# Shaping a minibinder for a MarR family regulator

The target is a MarR family transcriptional regulator from Rhodobacterales.

Target sequence: MGEAATKSDRQQNQTRLWLNILRLHGLVFGDLNRQLLDETGLSLAKFDAMAQLARNPDGLSMGKLSGALKVTNGNVSGLVNRLIKDGMVVKAMSADDRRSFSAKLTDAGLTTFKQASEAHNRILAELLRAVSDQDMVEASAALRGILESMQTGASLD

Starting binder: ERERERERERAAADEDDDDAYAEEFYKTIDEAIQVLKSMRAESKSSGDGGNGITEREYEEALRDFEQARRRLREYLRERRRRRR

Every structure here is predicted, and every binding outcome is inferred from those structures rather than measured.

## Step 1

The starting binder, our first baseline, has no reliable placement on the target, so its contacts are unknown. What happens with glutamate in place of its Asp17, tryptophan in place of Tyr21, phenylalanine in place of Ala32 and asparagine in place of Glu60?

Result: Predicted affinity is lower, and the baseline stays. There are no dependable contacts to explain why.

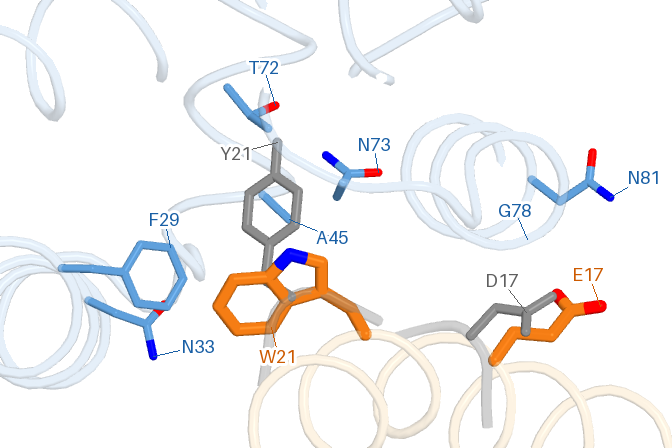
Tryptophan in place of Tyr21 and glutamate in place of Asp17, superimposed near target Phe29 and Gly78, with old side chains gray, new ones orange and target residues blue. Each close-up shows one of several predicted models, with close polar atoms joined by dashes; the text goes by what most predictions agree on, which may be fewer bonds.

## Step 2

How does the binder fare with glutamine in place of Asp16, in a loop, and tryptophan in place of Phe65, in helix 3?

Result: Removing a charge and enlarging a ring together lower predicted affinity, so neither replacement is kept.

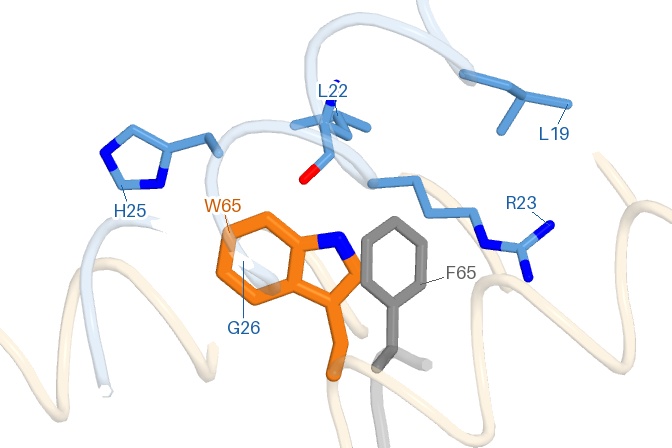
Tryptophan in place of Phe65, with target Leu19, Leu22 and Arg23.

## Step 3

What if helix 3 has its charges altered, with valine in place of Arg71 and lysine in place of Glu78?

Result: Predicted affinity is about the same, and the baseline stands.

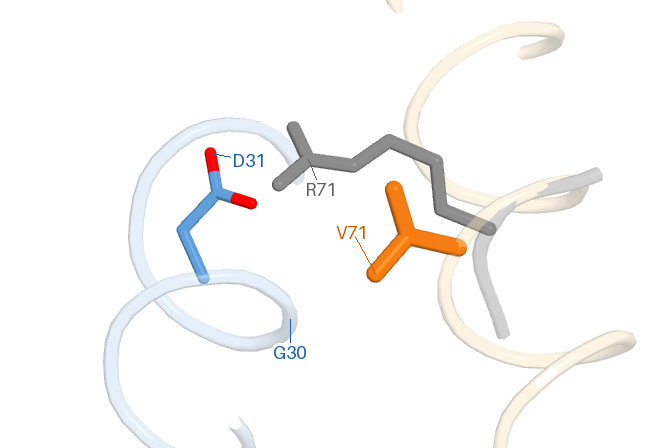
Valine in place of Arg71, with target Gly30 and Asp31.

## Step 4

What follows from asparagine in place of the loop's Asp18 and valine in place of Ala61 in helix 3?

Result: The pair has lower predicted affinity and is dropped. Its position on the target remains uncertain.

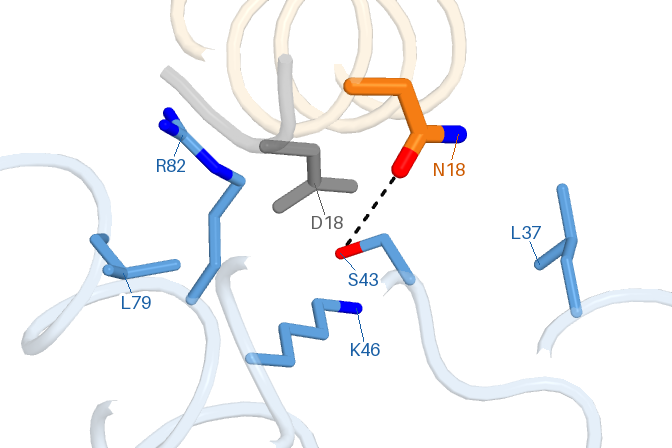
Asparagine in place of Asp18, with target Ser43, Lys46 and Arg82.

## Step 5

Across helices 2 and 3, what about alanine in place of Tyr21, tyrosine in place of Phe25, methionine in place of Leu36 and phenylalanine in place of Tyr75?

Result: Predicted affinity is lower, with no way to single out a cause. All four are set aside.

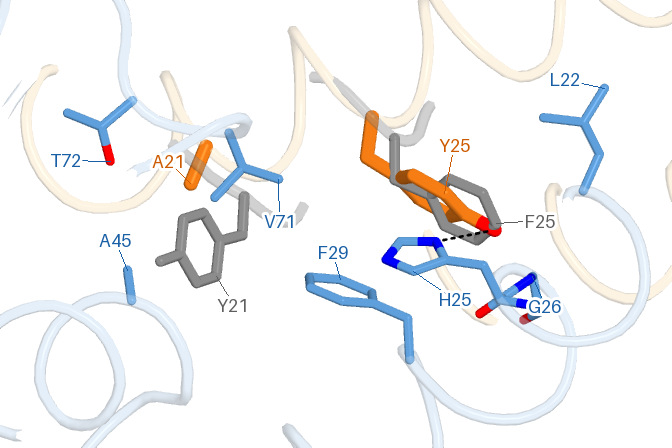
Tyrosine in place of Phe25 and alanine in place of Tyr21, with target His25, Phe29 and Ala45.

## Step 6

What comes of tyrosine in place of Glu60 and glycine in place of Tyr75, both in helix 3?

Result: The baseline stays, as predicted affinity is lower. Flexible glycine may weaken the helix, though nothing here isolates its effect.

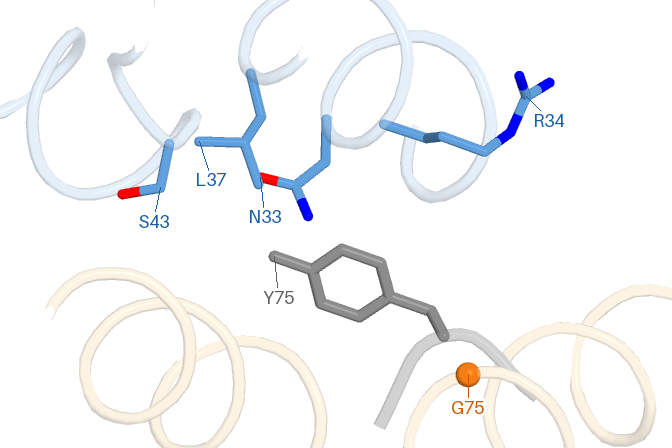
Glycine in place of Tyr75, with target Asn33, Arg34 and Leu37.

## Step 7

How does the binder respond to isoleucine in place of Ala20, histidine in place of Tyr21, tyrosine in place of Glu57 and asparagine in place of Tyr75?

Result: Lower predicted affinity rules this set out, again without a trustworthy interface to interpret.

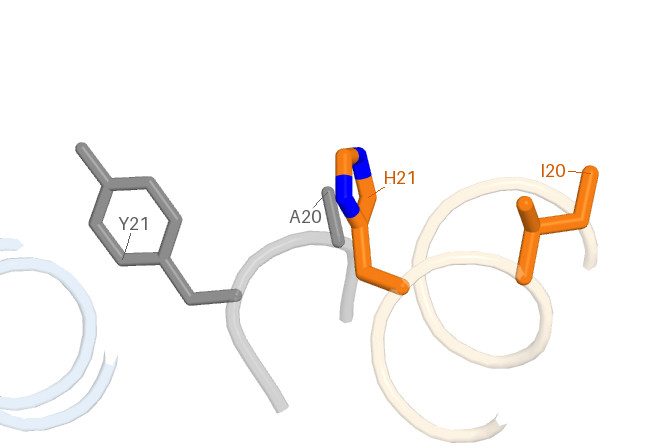
Histidine in place of Tyr21 and isoleucine in place of Ala20, with the binders superimposed.

## Step 8

Glutamate in place of Asp17 and aspartate in place of Glu78 change side-chain length while preserving charge. What is the effect?

Result: Predicted affinity hardly moves, and the starting binder remains the baseline.

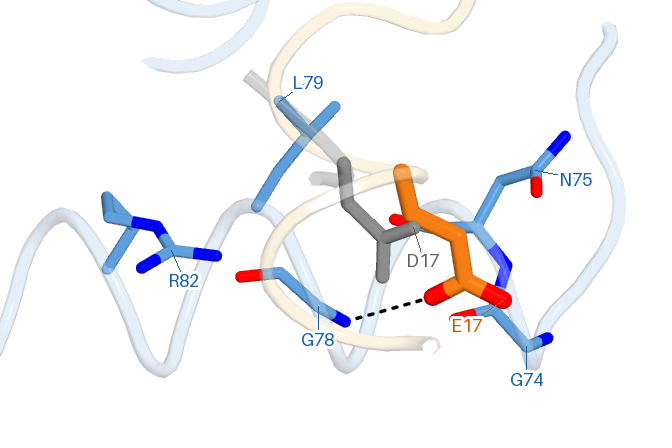
Glutamate in place of Asp17, with target Gly78, Leu79 and Arg82.

## Step 9

Valine in place of Glu15 and proline in place of Asp17 remove two charges from a loop. What is the effect?

Result: Predicted affinity is higher, and this design, now confidently placed on the target, becomes the baseline. Pro17 rests against target Gly78 and Leu79, while Val15 makes no consistent contact. Proline may stiffen the loop and suit that nonpolar patch better than aspartate or glutamate, but losing Glu15 could also contribute.

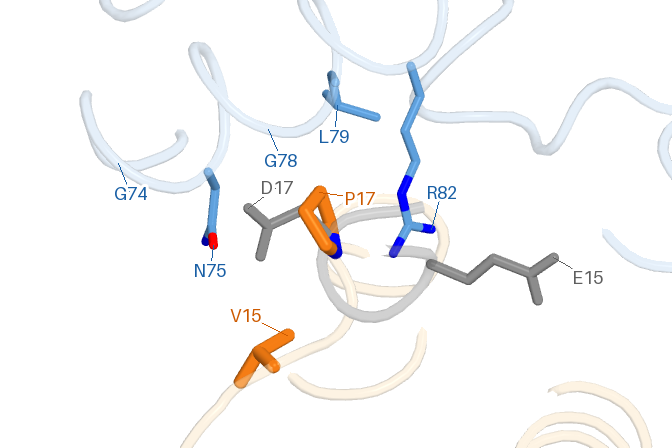
Proline in place of Asp17 and valine in place of Glu15, with target Gly78, Leu79 and Arg82.

## Step 10

Binder Tyr21 lies against target Phe29, Leu44, Ala45, Asp48 and Val71, hydrogen-bonding to Asp48. Binder Phe25 covers target His25, Gly26 and Phe29, Glu57 forms a salt bridge with target Arg16, and Glu60 grazes target Arg23. What happens with glutamine in place of Tyr21, tyrosine in place of Phe25, methionine in place of Glu57 and glutamine in place of Glu60?

Result: Predicted affinity is far lower, so the baseline holds. The variant can no longer be placed reliably. Losing the Tyr21 ring or the salt bridge could explain this.

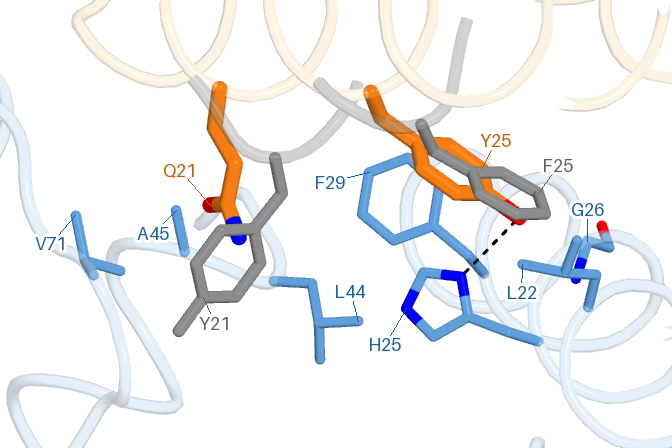
Glutamine in place of Tyr21 and tyrosine in place of Phe25, with target His25, Phe29 and Leu44.

## Step 11

In helix 2, Met39 touches target Thr15. In helix 3, Tyr75 hydrogen-bonds to target Asn33 and leans on target Arg34 and Leu37. What do phenylalanine in place of Met39 and phenylalanine in place of Tyr75 do?

Result: Predicted affinity is far higher, and both join the baseline. Phe39 spans target Gln12, Thr15 and Arg16, while Phe75 retains only target Leu37. Elsewhere, binder Thr28 reaches target Leu22, Val35 meets target Leu19 and Asn51 hydrogen-bonds to target Asn13, though Ile53 leaves target Thr15 and Arg16. The broad ring at 39 may seat this end of helix 2 better, but neither replacement is tested alone.

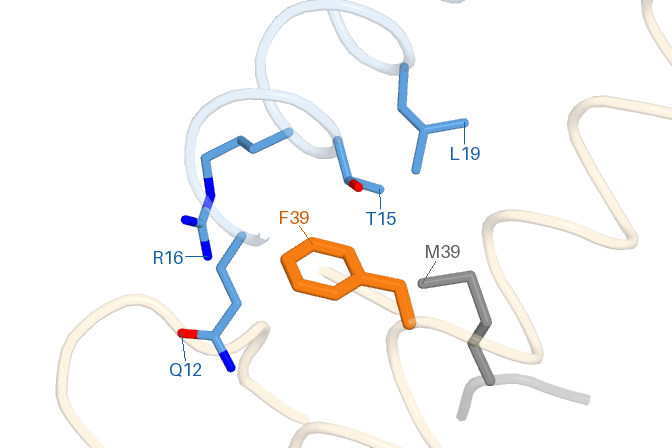
Phenylalanine in place of Met39, with target Gln12, Thr15, Arg16 and Leu19.

## Step 12

Binder Ala20 touches target Asn75, and Phe25 covers target His25, Gly26 and Phe29. Ala32 skims target Trp18, Leu19 and Leu22, while Ala61 meets target Arg23. What comes of methionine in place of Ala20, serine in place of Phe25, glycine in place of Ala32 and threonine in place of Ala61?

Result: All four are carried forward, with higher predicted affinity. Met20 adds target Ala45 and Val71. Ser25 hydrogen-bonds to target His25 while touching target Phe29, Thr61 adds a hydrogen bond to target Arg23, and Gly32 makes only glancing contact.

Binder Ile29 also gains target His25, and Phe39 gains target Leu19. Meanwhile Tyr21 loses target Val71, Thr28 loses target Leu22, and Asn51 loses a backbone hydrogen bond to target Arg16. Methionine's reach and the new hydrogen bonds plausibly outweigh these losses.

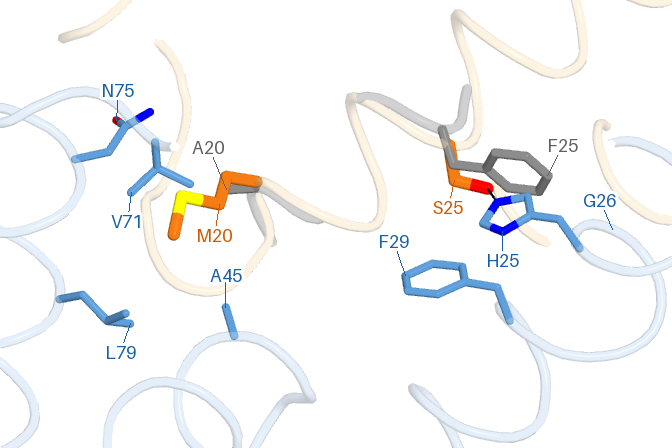
Serine in place of Phe25 and methionine in place of Ala20, with target His25, Phe29, Ala45 and Val71.

## Step 13

Binder Pro17 contacts target Gly78, Leu79 and Arg82, and Leu36 contacts target Leu19. Gly52 makes backbone hydrogen bonds to target Gln12 and Arg16, while Phe75 now touches target Arg34 and Leu37. What about threonine in place of Pro17, tyrosine in place of Leu36, alanine in place of Gly52 and methionine in place of Phe75?

Result: The set is discarded, its predicted affinity being much lower. No dependable placement remains. Proline and glycine may each support a loop shape their replacements cannot, or tyrosine may crowd target Leu19.

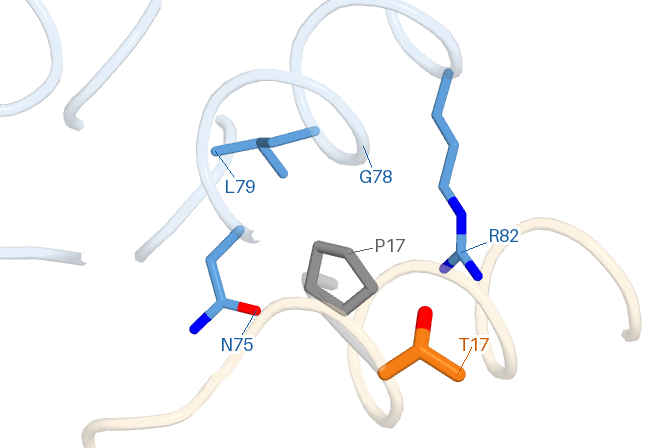
Threonine in place of Pro17, superimposed near target Gly78, Leu79 and Arg82.

## Step 14

Binder loop residues Gly47 and Thr54 make no lasting target contact. What follows from proline in place of Gly47 and serine in place of Thr54?

Result: Predicted affinity is essentially unchanged, and the baseline stays. Neither new residue engages the target consistently, which probably explains the tolerance.

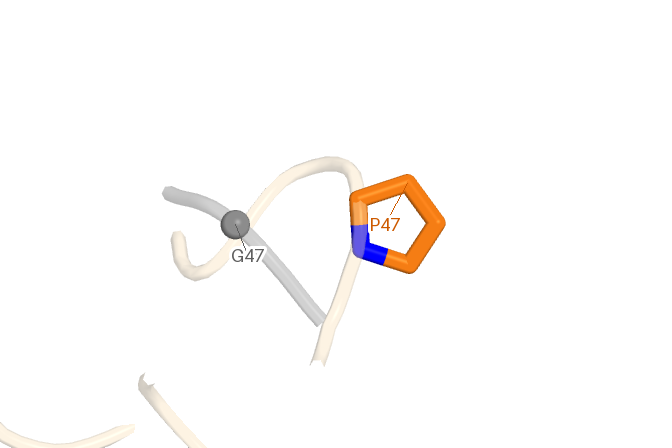
Proline in place of Gly47, with the binders superimposed.

## Step 15

Binder Tyr21 contacts target Phe29, Leu44 and Ala45 and hydrogen-bonds to target Asp48. Ser25 hydrogen-bonds to target His25 and touches target Phe29, Leu36 meets target Leu19, and Arg79 meets target Leu37. What happens with threonine in place of Tyr21, threonine in place of Ser25, methionine in place of Leu36 and glutamine in place of Arg79?

Result: Predicted affinity is far lower, and none is kept. Thr21 and Thr25 touch only target Phe29, forfeiting both hydrogen bonds. Met36 keeps target Leu19, while Gln79 merely brushes target Leu37 and Ser43. Binder Asp18 also loses target Ser43 and Lys46, and Met20 loses target Ala45. Despite some new contacts elsewhere, the region around position 21 seems to loosen, perhaps for lack of its ring.

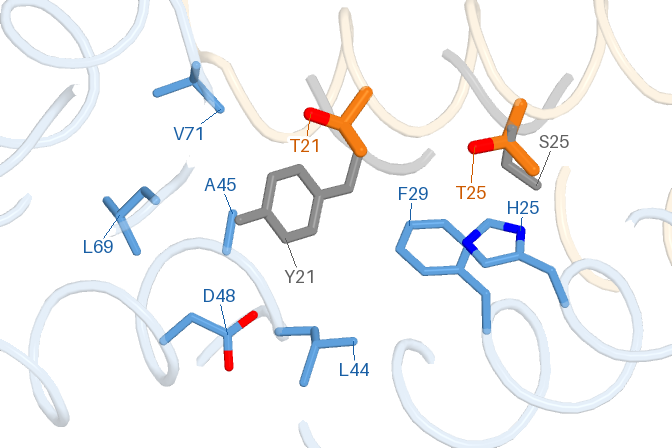
Threonine in place of both Tyr21 and Ser25, with target His25, Phe29 and Asp48.

## What the predictions favor

The best design comes from step 12 and combines the replacements of steps 9, 11 and 12. Its predicted affinity is far higher than the starting binder's.

Final binder: ERERERERERAAADVDPDDMYAEESYKTIDEGIQVLKSFRAESKSSGDGGNGITEREYEETLRDFEQARRRLREFLRERRRRRR

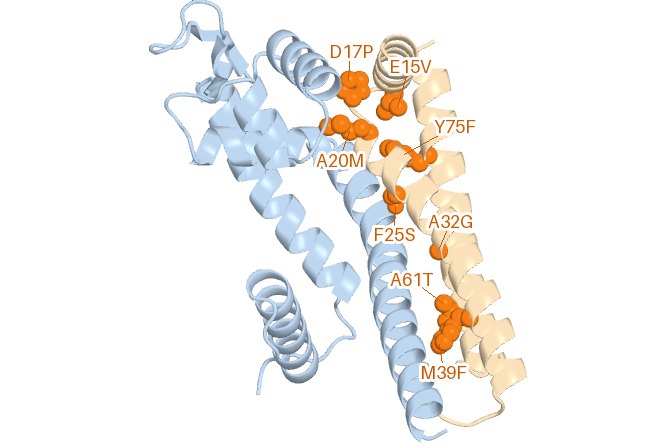
The final complex, with the target pale blue, the binder pale orange and side chains that differ from the start as orange spheres.

In the binder loop before helix 2, the predictions favor proline at 17 against target Gly78 and Leu79. Acidic residues flank it: Asp16 and Asp18 both pair with target Arg82, and Asp18 also with target Lys46.

Along helix 2, they favor a long nonpolar side chain at 20, tyrosine at 21 for target Phe29 and Asp48, a small hydrogen-bonding residue at 25 for target His25, and hydrophobic residues at 35, 36 and 39 around target Leu19, the last aromatic. In the next loop, binder Asn51 and Gly52 supply backbone hydrogen bonds.

Along helix 3, they favor acids at 57 and 64 for target Arg16 and Arg23, a hydroxyl at 61 for that same Arg23, and nonpolar rings at 65 and 75 against target leucines.

The predictions argue against replacing binder Tyr21, since every design without it has lower predicted affinity than its baseline, and suggest caution with Pro17, Leu36, Gly52 and Glu57. Because every step changes several residues, these single-position preferences remain inferences.